# Mutating a minibinder against a HicB-like antitoxin

The binder covers a surface where a helix rich in glutamate and leucine lies beside hydrophobic strands and their adjoining loops. This surface belongs to a HicB-like antitoxin domain-containing protein from Christensenella, and the sequence shown may be just one domain of it.

Target sequence: MCKYSYPAVFKKEHTLYIGHFPDLDCPIAFGHSFEDAYEMAEEELLLLLYDREAGHKSIPHPTPAGKIAEEQGNIVLVIMIDTQTVSGP

Starting binder, 90 residues: SRVIKLIRKIIKIGDDVIADPAFSPEEKERIMALIIKTLTSLGKILISRMDGPPDDKKAFDAVLEENKGKSQVERFKELKKELEKIMALA

Predicted starting complex, target first:
């Protein structure tokens, strides 16, 4: 069980916020507010990385947030999760 | 469950995007491709956690394969139908 930090990039398209992780093919988060998209990104990252750990799959190294080019209108943040917080169903 | 709640939220957003005239058809296609990608990953996690028959995984994979040539909006609609069946069994 590990702690992970990945940069996430959010952009707004019309009324929809879309978030993604440059280092990961998934997850992709969506929300009608930035807060909703951010919360979804946290939950998705947690569940997907927990699943990768359980399956003994590789976990890509994160890109430092400072290397991610900011574009006007994008929000770049580091999302931190701990797979120890996952409870089974 | 956490996974089911996420899947339901994403499906709702997909339905909202399809219905929203502010998005061009091209934008809908691109956004649906992203939605499908995430729903596919979450769907596989959901199935792996279920004590159901192994046929559920084969059915889910078959839906993904059968629909590869369709528009992303149509692929989303078919994926939604399959995920709703799976979630009803959980």
């Amino acid at each position: 069980m590990c702690k992970y930090s990945y940069p996430a990039v959010f952009k707004k398209e019309h009324t929809l916020y879309i978030g993604h992780f440059p280092d990961l093919d998934c997850p992709i988060a969506f929300g009608h507010s930035f807060e909703d998209a951010y919360e979804m990104a946290e939950e998705e990252l947690l569940l997907l990385l927990y699943d990768r750990e359980a399956g003994h799959k590789s976990i890509p190294h994160p890109t430092p947030a400072g290397k991610i080019a900011e574009e006007q209108g994008n929000i770049v943040l580091v999302i931190m999760i701990d797979t120890q917080t996952v409870s089974g169903p | 469950s956490r996974v089911i709640k996420l899947i339901r939220k994403i499906i709702k957003i997909g339905d909202d995007v399809i219905a929203d005239p502010a998005f061009s058809p091209e934008e809908k296609e691109r956004i649906m491709a992203l939605i499908i990608k995430t729903l596919t990953s979450l769907g596989k996690i959901l199935i792996s956690r279920m004590d159901g028959p192994p046929d559920d995984k084969k059915a889910f994979d078959a839906v993904l394969e059968e629909n590869k040539g369709k528009s992303q909006v149509e692929r989303f609609k078919e994926l939604k139908k399959e995920l709703e069946k799976i979630m009803a069994l959980a």

The binder's first two helices lie across target F30, M40 and L47, and the loop between them reaches target H14. All structures and binding outcomes here come from a predictive model, not from measurement. Each mutant is made from the working design, the best binder so far, and compared with it. Mutated positions always belong to the binder.

## K to A at position 9, R to Y at position 49

What does removing a positive charge from each of the first two helices do?

Prediction: The modelled interface improves, and both mutations enter the working design. Binder R49 only grazes target L47, Y50 and V86, whereas tyrosine hydrogen-bonds to target D51 and rests against P89. Position 9 hardly meets the target either way, so tyrosine is the likelier contributor, though it is not tested alone.

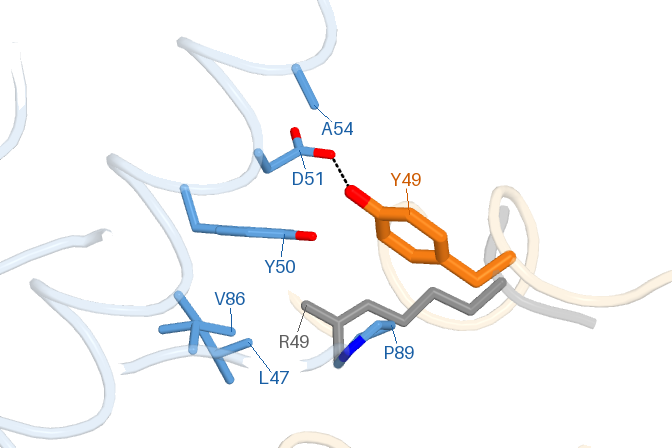
R to Y at position 49, with the old side chain gray, the new one orange, and target residues including D51 and P89 blue. Throughout, dashed lines are the polar contacts of just the one model drawn; the discussion ignores those that don't recur across predictions.

## F to V at position 23, L to N at position 34

How does a smaller loop residue fare alongside an amide in helix 2?

Prediction: Predicted binding is reduced. Valine loses most of the contact that binder F23 makes with target H14. Asparagine still meets target I28 and F30, but may suit those nonpolar neighbours less well than leucine. Either mutation could be responsible.

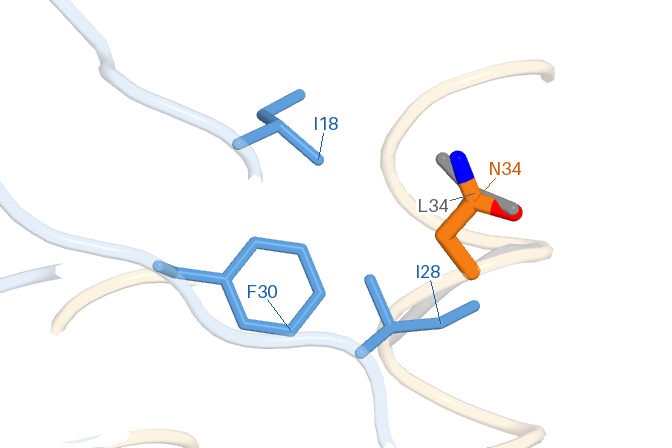
L to N at position 34, with target I18, I28 and F30.

## A to M at position 22, S to R at position 41

What comes of longer side chains in the loop and helix 2?

Prediction: Predicted affinity stays about the same, and neither is kept. Methionine retains alanine's backbone hydrogen bond to target H14 but not its packing. Arginine adds target L48 to serine's contact with C26, without evident benefit.

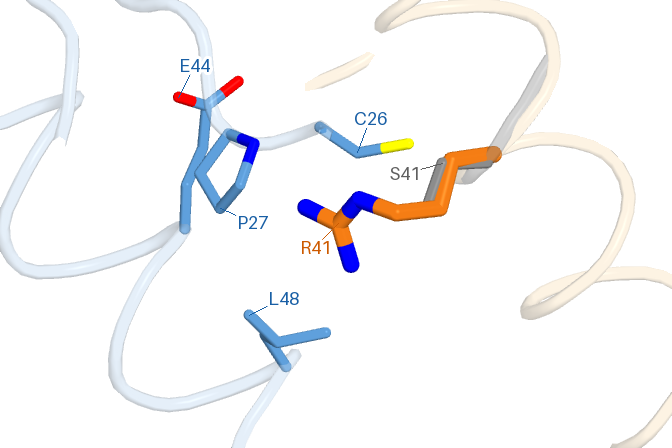
S to R at position 41, with target C26 and L48.

## I to V at position 31, L to F at position 42, Y to H at position 49

How does helix 2 respond to this reshaping?

Prediction: The modelled interface holds level, so the working design stands. Valine withdraws from target L16 and I18, while phenylalanine gains target P27 and E44. Histidine keeps the hydrogen bond to target D51 but loses P89. Gains and losses may cancel.

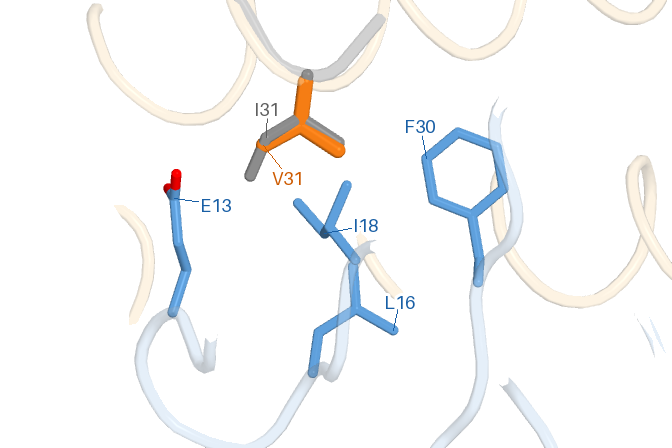
I to V at position 31, with target E13, L16 and I18.

## L to F at position 6, L to E at position 42, I to L at position 45

What if a ring enters helix 1 while helix 2 gains an acid and a leucine?

Prediction: The mutant is less likely to bind, by the model. The new glutamate sits near target E44, suggesting repulsion, and binder T38 loses its hydrogen bond to the backbone of target I28. Positions 6 and 45 keep their partners, although their mutations cannot be ruled out as causes.

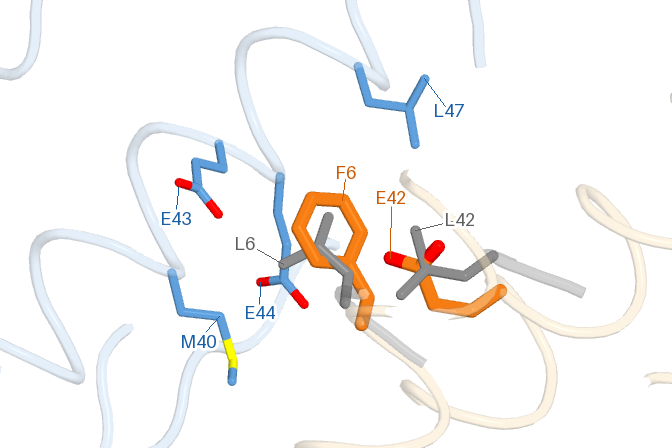
L to F at position 6 and L to E at position 42, with target E43, E44 and L47.

## F to M at position 23, R to L at position 30, I to W at position 31

What follows from new hydrophobic residues in the loop and early helix 2?

Prediction: Predicted affinity decreases sharply. Binder F23's packing against target H14 disappears, as does binder R30's salt bridge to target E13. Tryptophan reaches more of the strands than isoleucine, but binder I10 loses target F30 and binder L34 loses target I28. The bulky ring may unseat its neighbours.

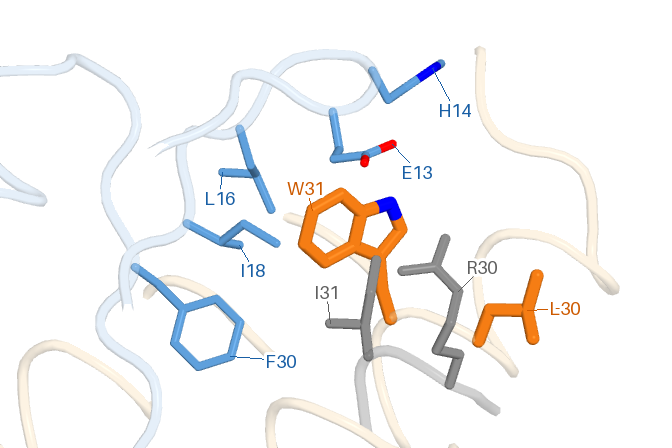
I to W at position 31 and R to L at position 30, with target E13, L16, I18 and F30.

## V to T at position 3, L to E at position 34, I to M at position 45

How do polar residues in helices 1 and 2 combine with a methionine?

Prediction: Predicted binding is essentially unchanged, and the mutant is set aside. Threonine trades valine's packing for hydrogen bonds to the backbone of target P89, and methionine stays against target D51. Glutamate preserves leucine's contacts with target I28 and F30, so position 34 can accept polarity, at least in this combination.

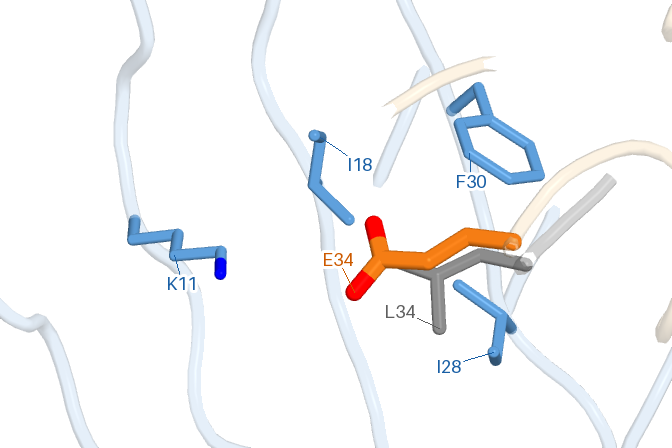
L to E at position 34, with target K11, I28 and F30.

## L to R at position 6, I to S at position 31, K to E at position 37

What happens when helix 1 gains a charge and helix 2 takes a serine and a charge reversal?

Prediction: The modelled interface deteriorates badly. Binder K37's salt bridge and hydrogen bond to target D25 vanish, and serine gives up isoleucine's packing against target L16 and I18. Hydrogen bonds to target H14 also go. The new arginine pairs with target E43 and E44, but binder R2 loses its own bridge to E43.

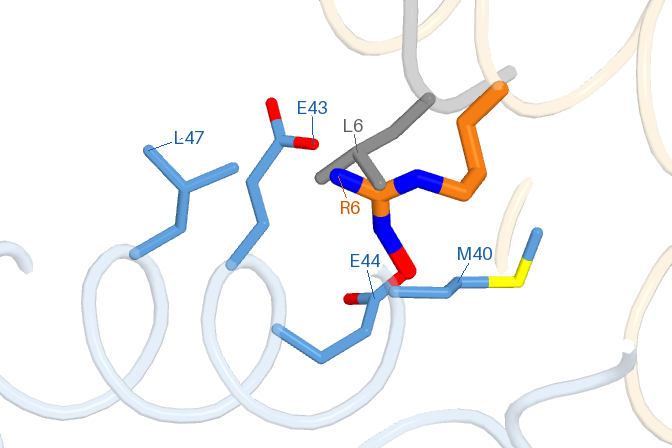
L to R at position 6, with target M40, E43 and E44.

## V to L at position 3, I to M at position 45, D to Q at position 56

What do longer side chains in helices 1, 2 and 3 bring?

Prediction: Predicted affinity increases, and all three mutations join the working design. Methionine spans target L47 and D51, where isoleucine meets only D51. Position 3 exchanges its packing for a backbone hydrogen bond with target P89, while position 56 has no lasting contact before or after. The same methionine appears in an earlier, neutral mutant, so it cannot take sole credit.

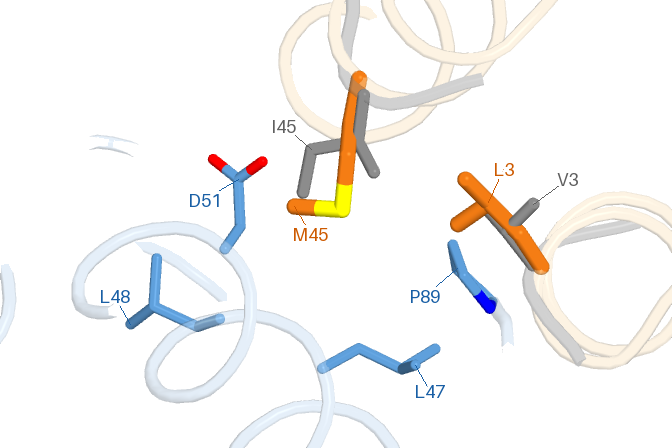
I to M at position 45 and V to L at position 3, with target L47, D51 and P89.

## R to Y at position 2, A to V at position 9, T to Y at position 38

How do the first two helices take two tyrosines and a valine?

Prediction: By the model, this mutant is far less likely to bind. Binder R2's salt bridge to target E43 becomes a hydrogen bond, and position 9 remains peripheral. Binder Y38 contacts target C26, P27, I28 and E44 but lacks threonine's hydrogen bond to the I28 backbone. Added bulk may be a poor substitute for those specific polar links.

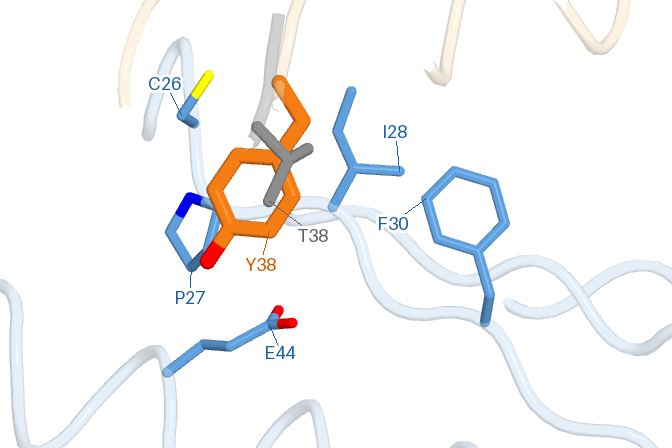
T to Y at position 38, with target C26, P27, I28 and E44.

## I to L at position 11, A to V at position 22

Do modest hydrophobic swaps in helix 1 and the loop matter?

Prediction: There is little change in predicted binding, and neither is adopted. Position 11 stays out of the interface. Valine packs against target H14 in place of alanine's backbone hydrogen bond, apparently an even trade.

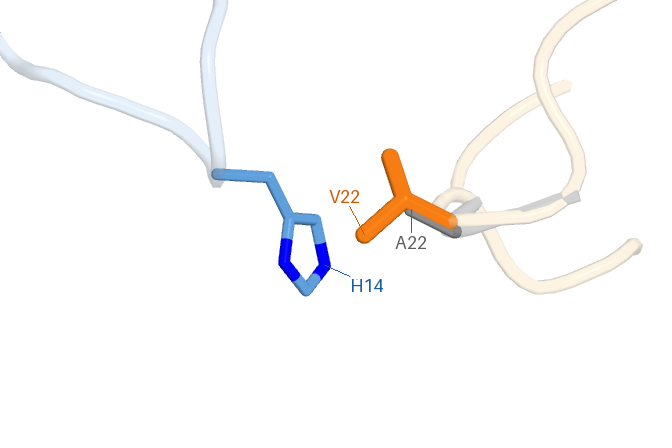
A to V at position 22, with target H14.

## L to A at position 6, I to V at position 13, R to M at position 30

What results from trimming helix 1 and removing a charge from helix 2?

Prediction: Predicted affinity decreases. Alanine loses leucine's contacts with target M40 and E44, valine no longer reaches target H32, and methionine cannot form the salt bridge to target E13. Each mutation removes something, so the cost cannot be assigned to one.

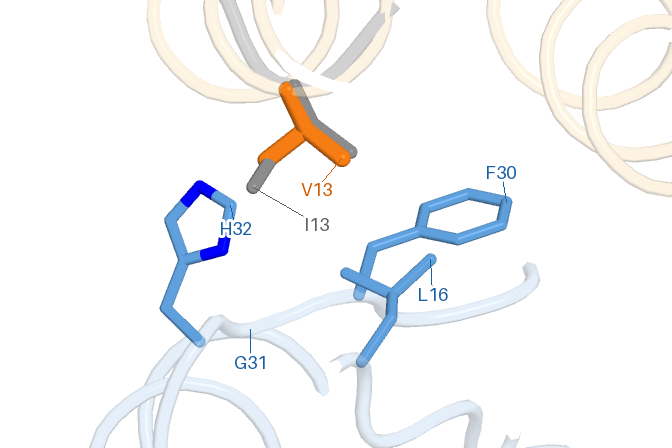
I to V at position 13, with target L16, F30 and H32.

## I to M at position 31, Y to E at position 49

What do a flexible side chain and an acid do in helix 2?

Prediction: The modelled interface deteriorates. Position 31 shifts from target L16 to I18. Glutamate loses tyrosine's hold on target D51 and P89, plausibly because an acid is a poor partner for aspartate. Binder R2 and L3 also lose their backbone bonds to target P89.

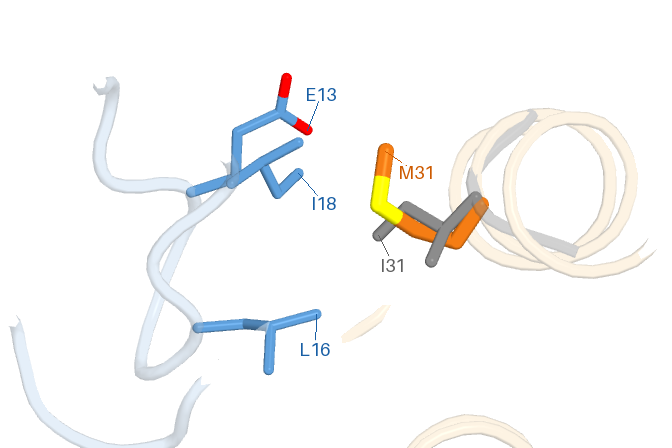
I to M at position 31, with target L16 and I18.

## I to M at position 13, I to L at position 31

What if isoleucines in helices 1 and 2 give way to other hydrophobic residues?

Prediction: Binding becomes less likely, by the model. Methionine adds target G31 to isoleucine's partners, and position 31 again moves from target L16 to I18. Binder I10 and L34 both lose target F30, which suggests that shape matters here as well as hydrophobicity.

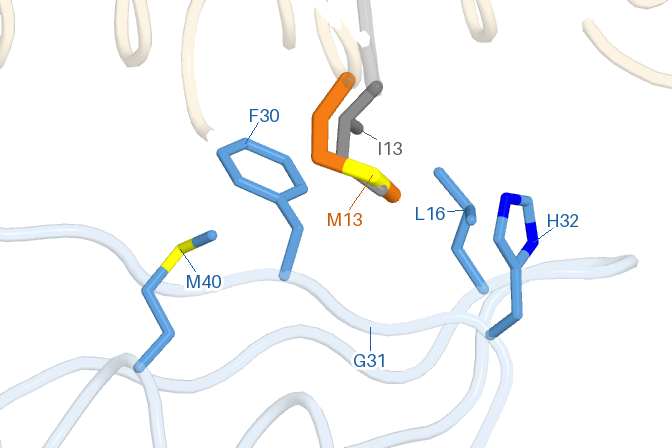
I to M at position 13, with target L16, F30, G31 and H32.

## A to V at position 22, K to A at position 57

How does the loop valine fare with an alanine in helix 3?

Prediction: Predicted affinity holds steady, leaving the working design as it is. Valine again swaps a backbone hydrogen bond for packing at target H14. Neither residue at position 57 engages the target consistently.

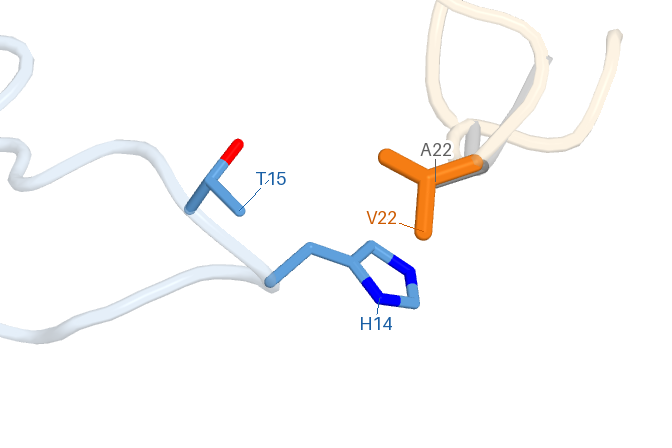
A to V at position 22, with target H14 and T15.

## E to K at position 27, S to R at position 41

What does a more positive helix 2 do?

Prediction: Predicted binding is about unchanged, and neither mutation is retained. Lysine exchanges glutamate's hydrogen bond to target H14 for a salt bridge to target E13. Arginine lies against target C26 and L48, where serine only brushes C26, again with no net gain.

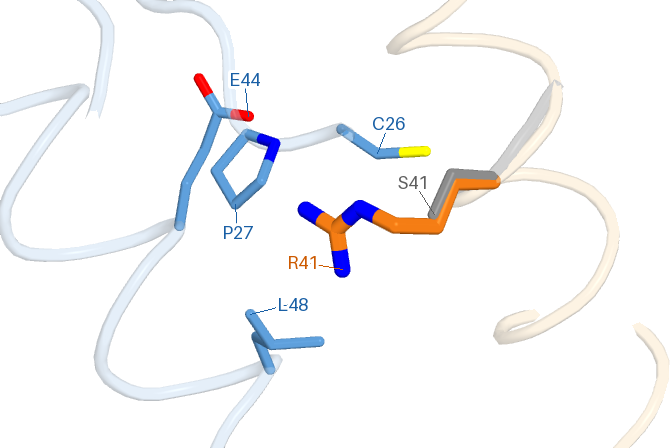
S to R at position 41, with target C26, P27 and L48.

## I to Y at position 10, M to E at position 45

How does a ring in helix 1 combine with an acid in helix 2?

Prediction: The pair reduces predicted binding. Tyrosine keeps isoleucine's contacts with target F30 and M40 and adds hydrogen bonds to target E44 and the F30 backbone. Glutamate, however, replaces methionine's packing with a negative charge beside target D51. That repulsion may outweigh the new bonds, though the tyrosine could also carry a cost.

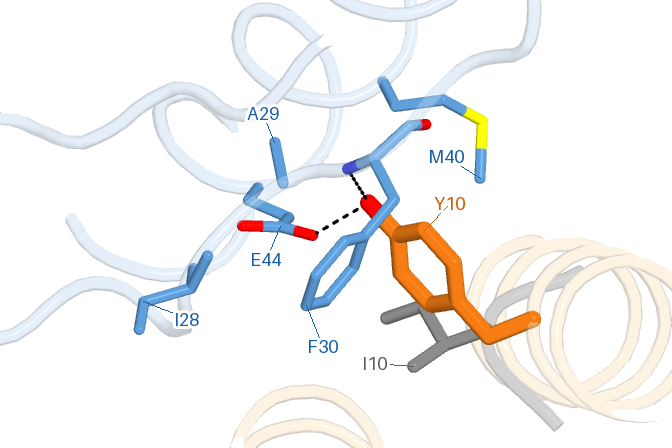
I to Y at position 10, with target F30, M40 and E44.

## R to Q at position 30, I to F at position 35, Y to W at position 49

What comes of an amide and more aromatic bulk in helix 2?

Prediction: The modelled interface is comparable, and the mutant is not carried forward. Phenylalanine keeps the contact with target F30, and tryptophan keeps the hydrogen bond to target D51 while packing against target L47 and Y50. Glutamine drops the salt bridge to target E13, which thus appears dispensable in this setting.

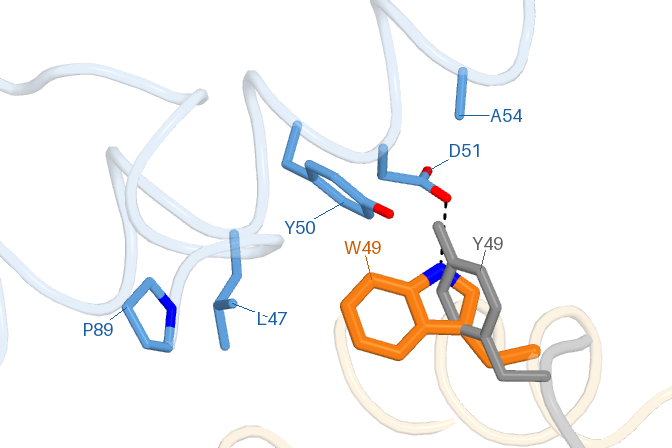
Y to W at position 49, with target L47, Y50 and D51.

## What does this target want from a binder?

The best design overall carries K to A at position 9, R to Y at position 49, V to L at position 3, I to M at position 45 and D to Q at position 56. Its predicted binding is improved over the start, and its interface is modelled with confidence.

Final binder: SRLIKLIRAIIKIGDDVIADPAFSPEEKERIMALIIKTLTSLGKMLISYMDGPPDQKKAFDAVLEENKGKSQVERFKELKKELEKIMALA

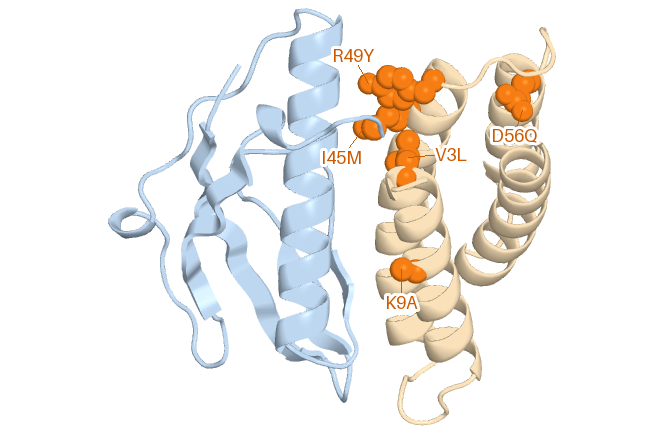
The final complex, with the target pale blue, the binder pale orange and side chains that differ from the start as orange spheres.

Because the mutations come in groups, lessons about single positions are inferences. The predictions favor a closely fitted hydrophobic centre, with binder I10, I13, L34 and I35 around target F30, and binder L6 against target M40 and E44. At position 31, beside target L16, they favor a beta-branched side chain: valine is tolerated in place of isoleucine, while every other replacement tried accompanies reduced predicted binding.

Around that centre, they favor positive binder R2 and K37 opposite target E43 and D25, and small, polar binder T38 bonded to the backbone of target I28. Near target D51, they favor methionine at position 45 and a hydrogen-bonding ring at position 49, where histidine and tryptophan appear to be workable alternatives to tyrosine. Binder F23 seems worth keeping against target H14, while positions 22, 27 and 41 are more permissive.

The predictions argue against acids at positions 42, 45 and 49, which face the target's acidic helix, against reversing the charge at position 37, and against large rings at positions 6, 10, 31 and 38. Extra contacts from one side chain often come with losses elsewhere, and do not by themselves raise predicted affinity.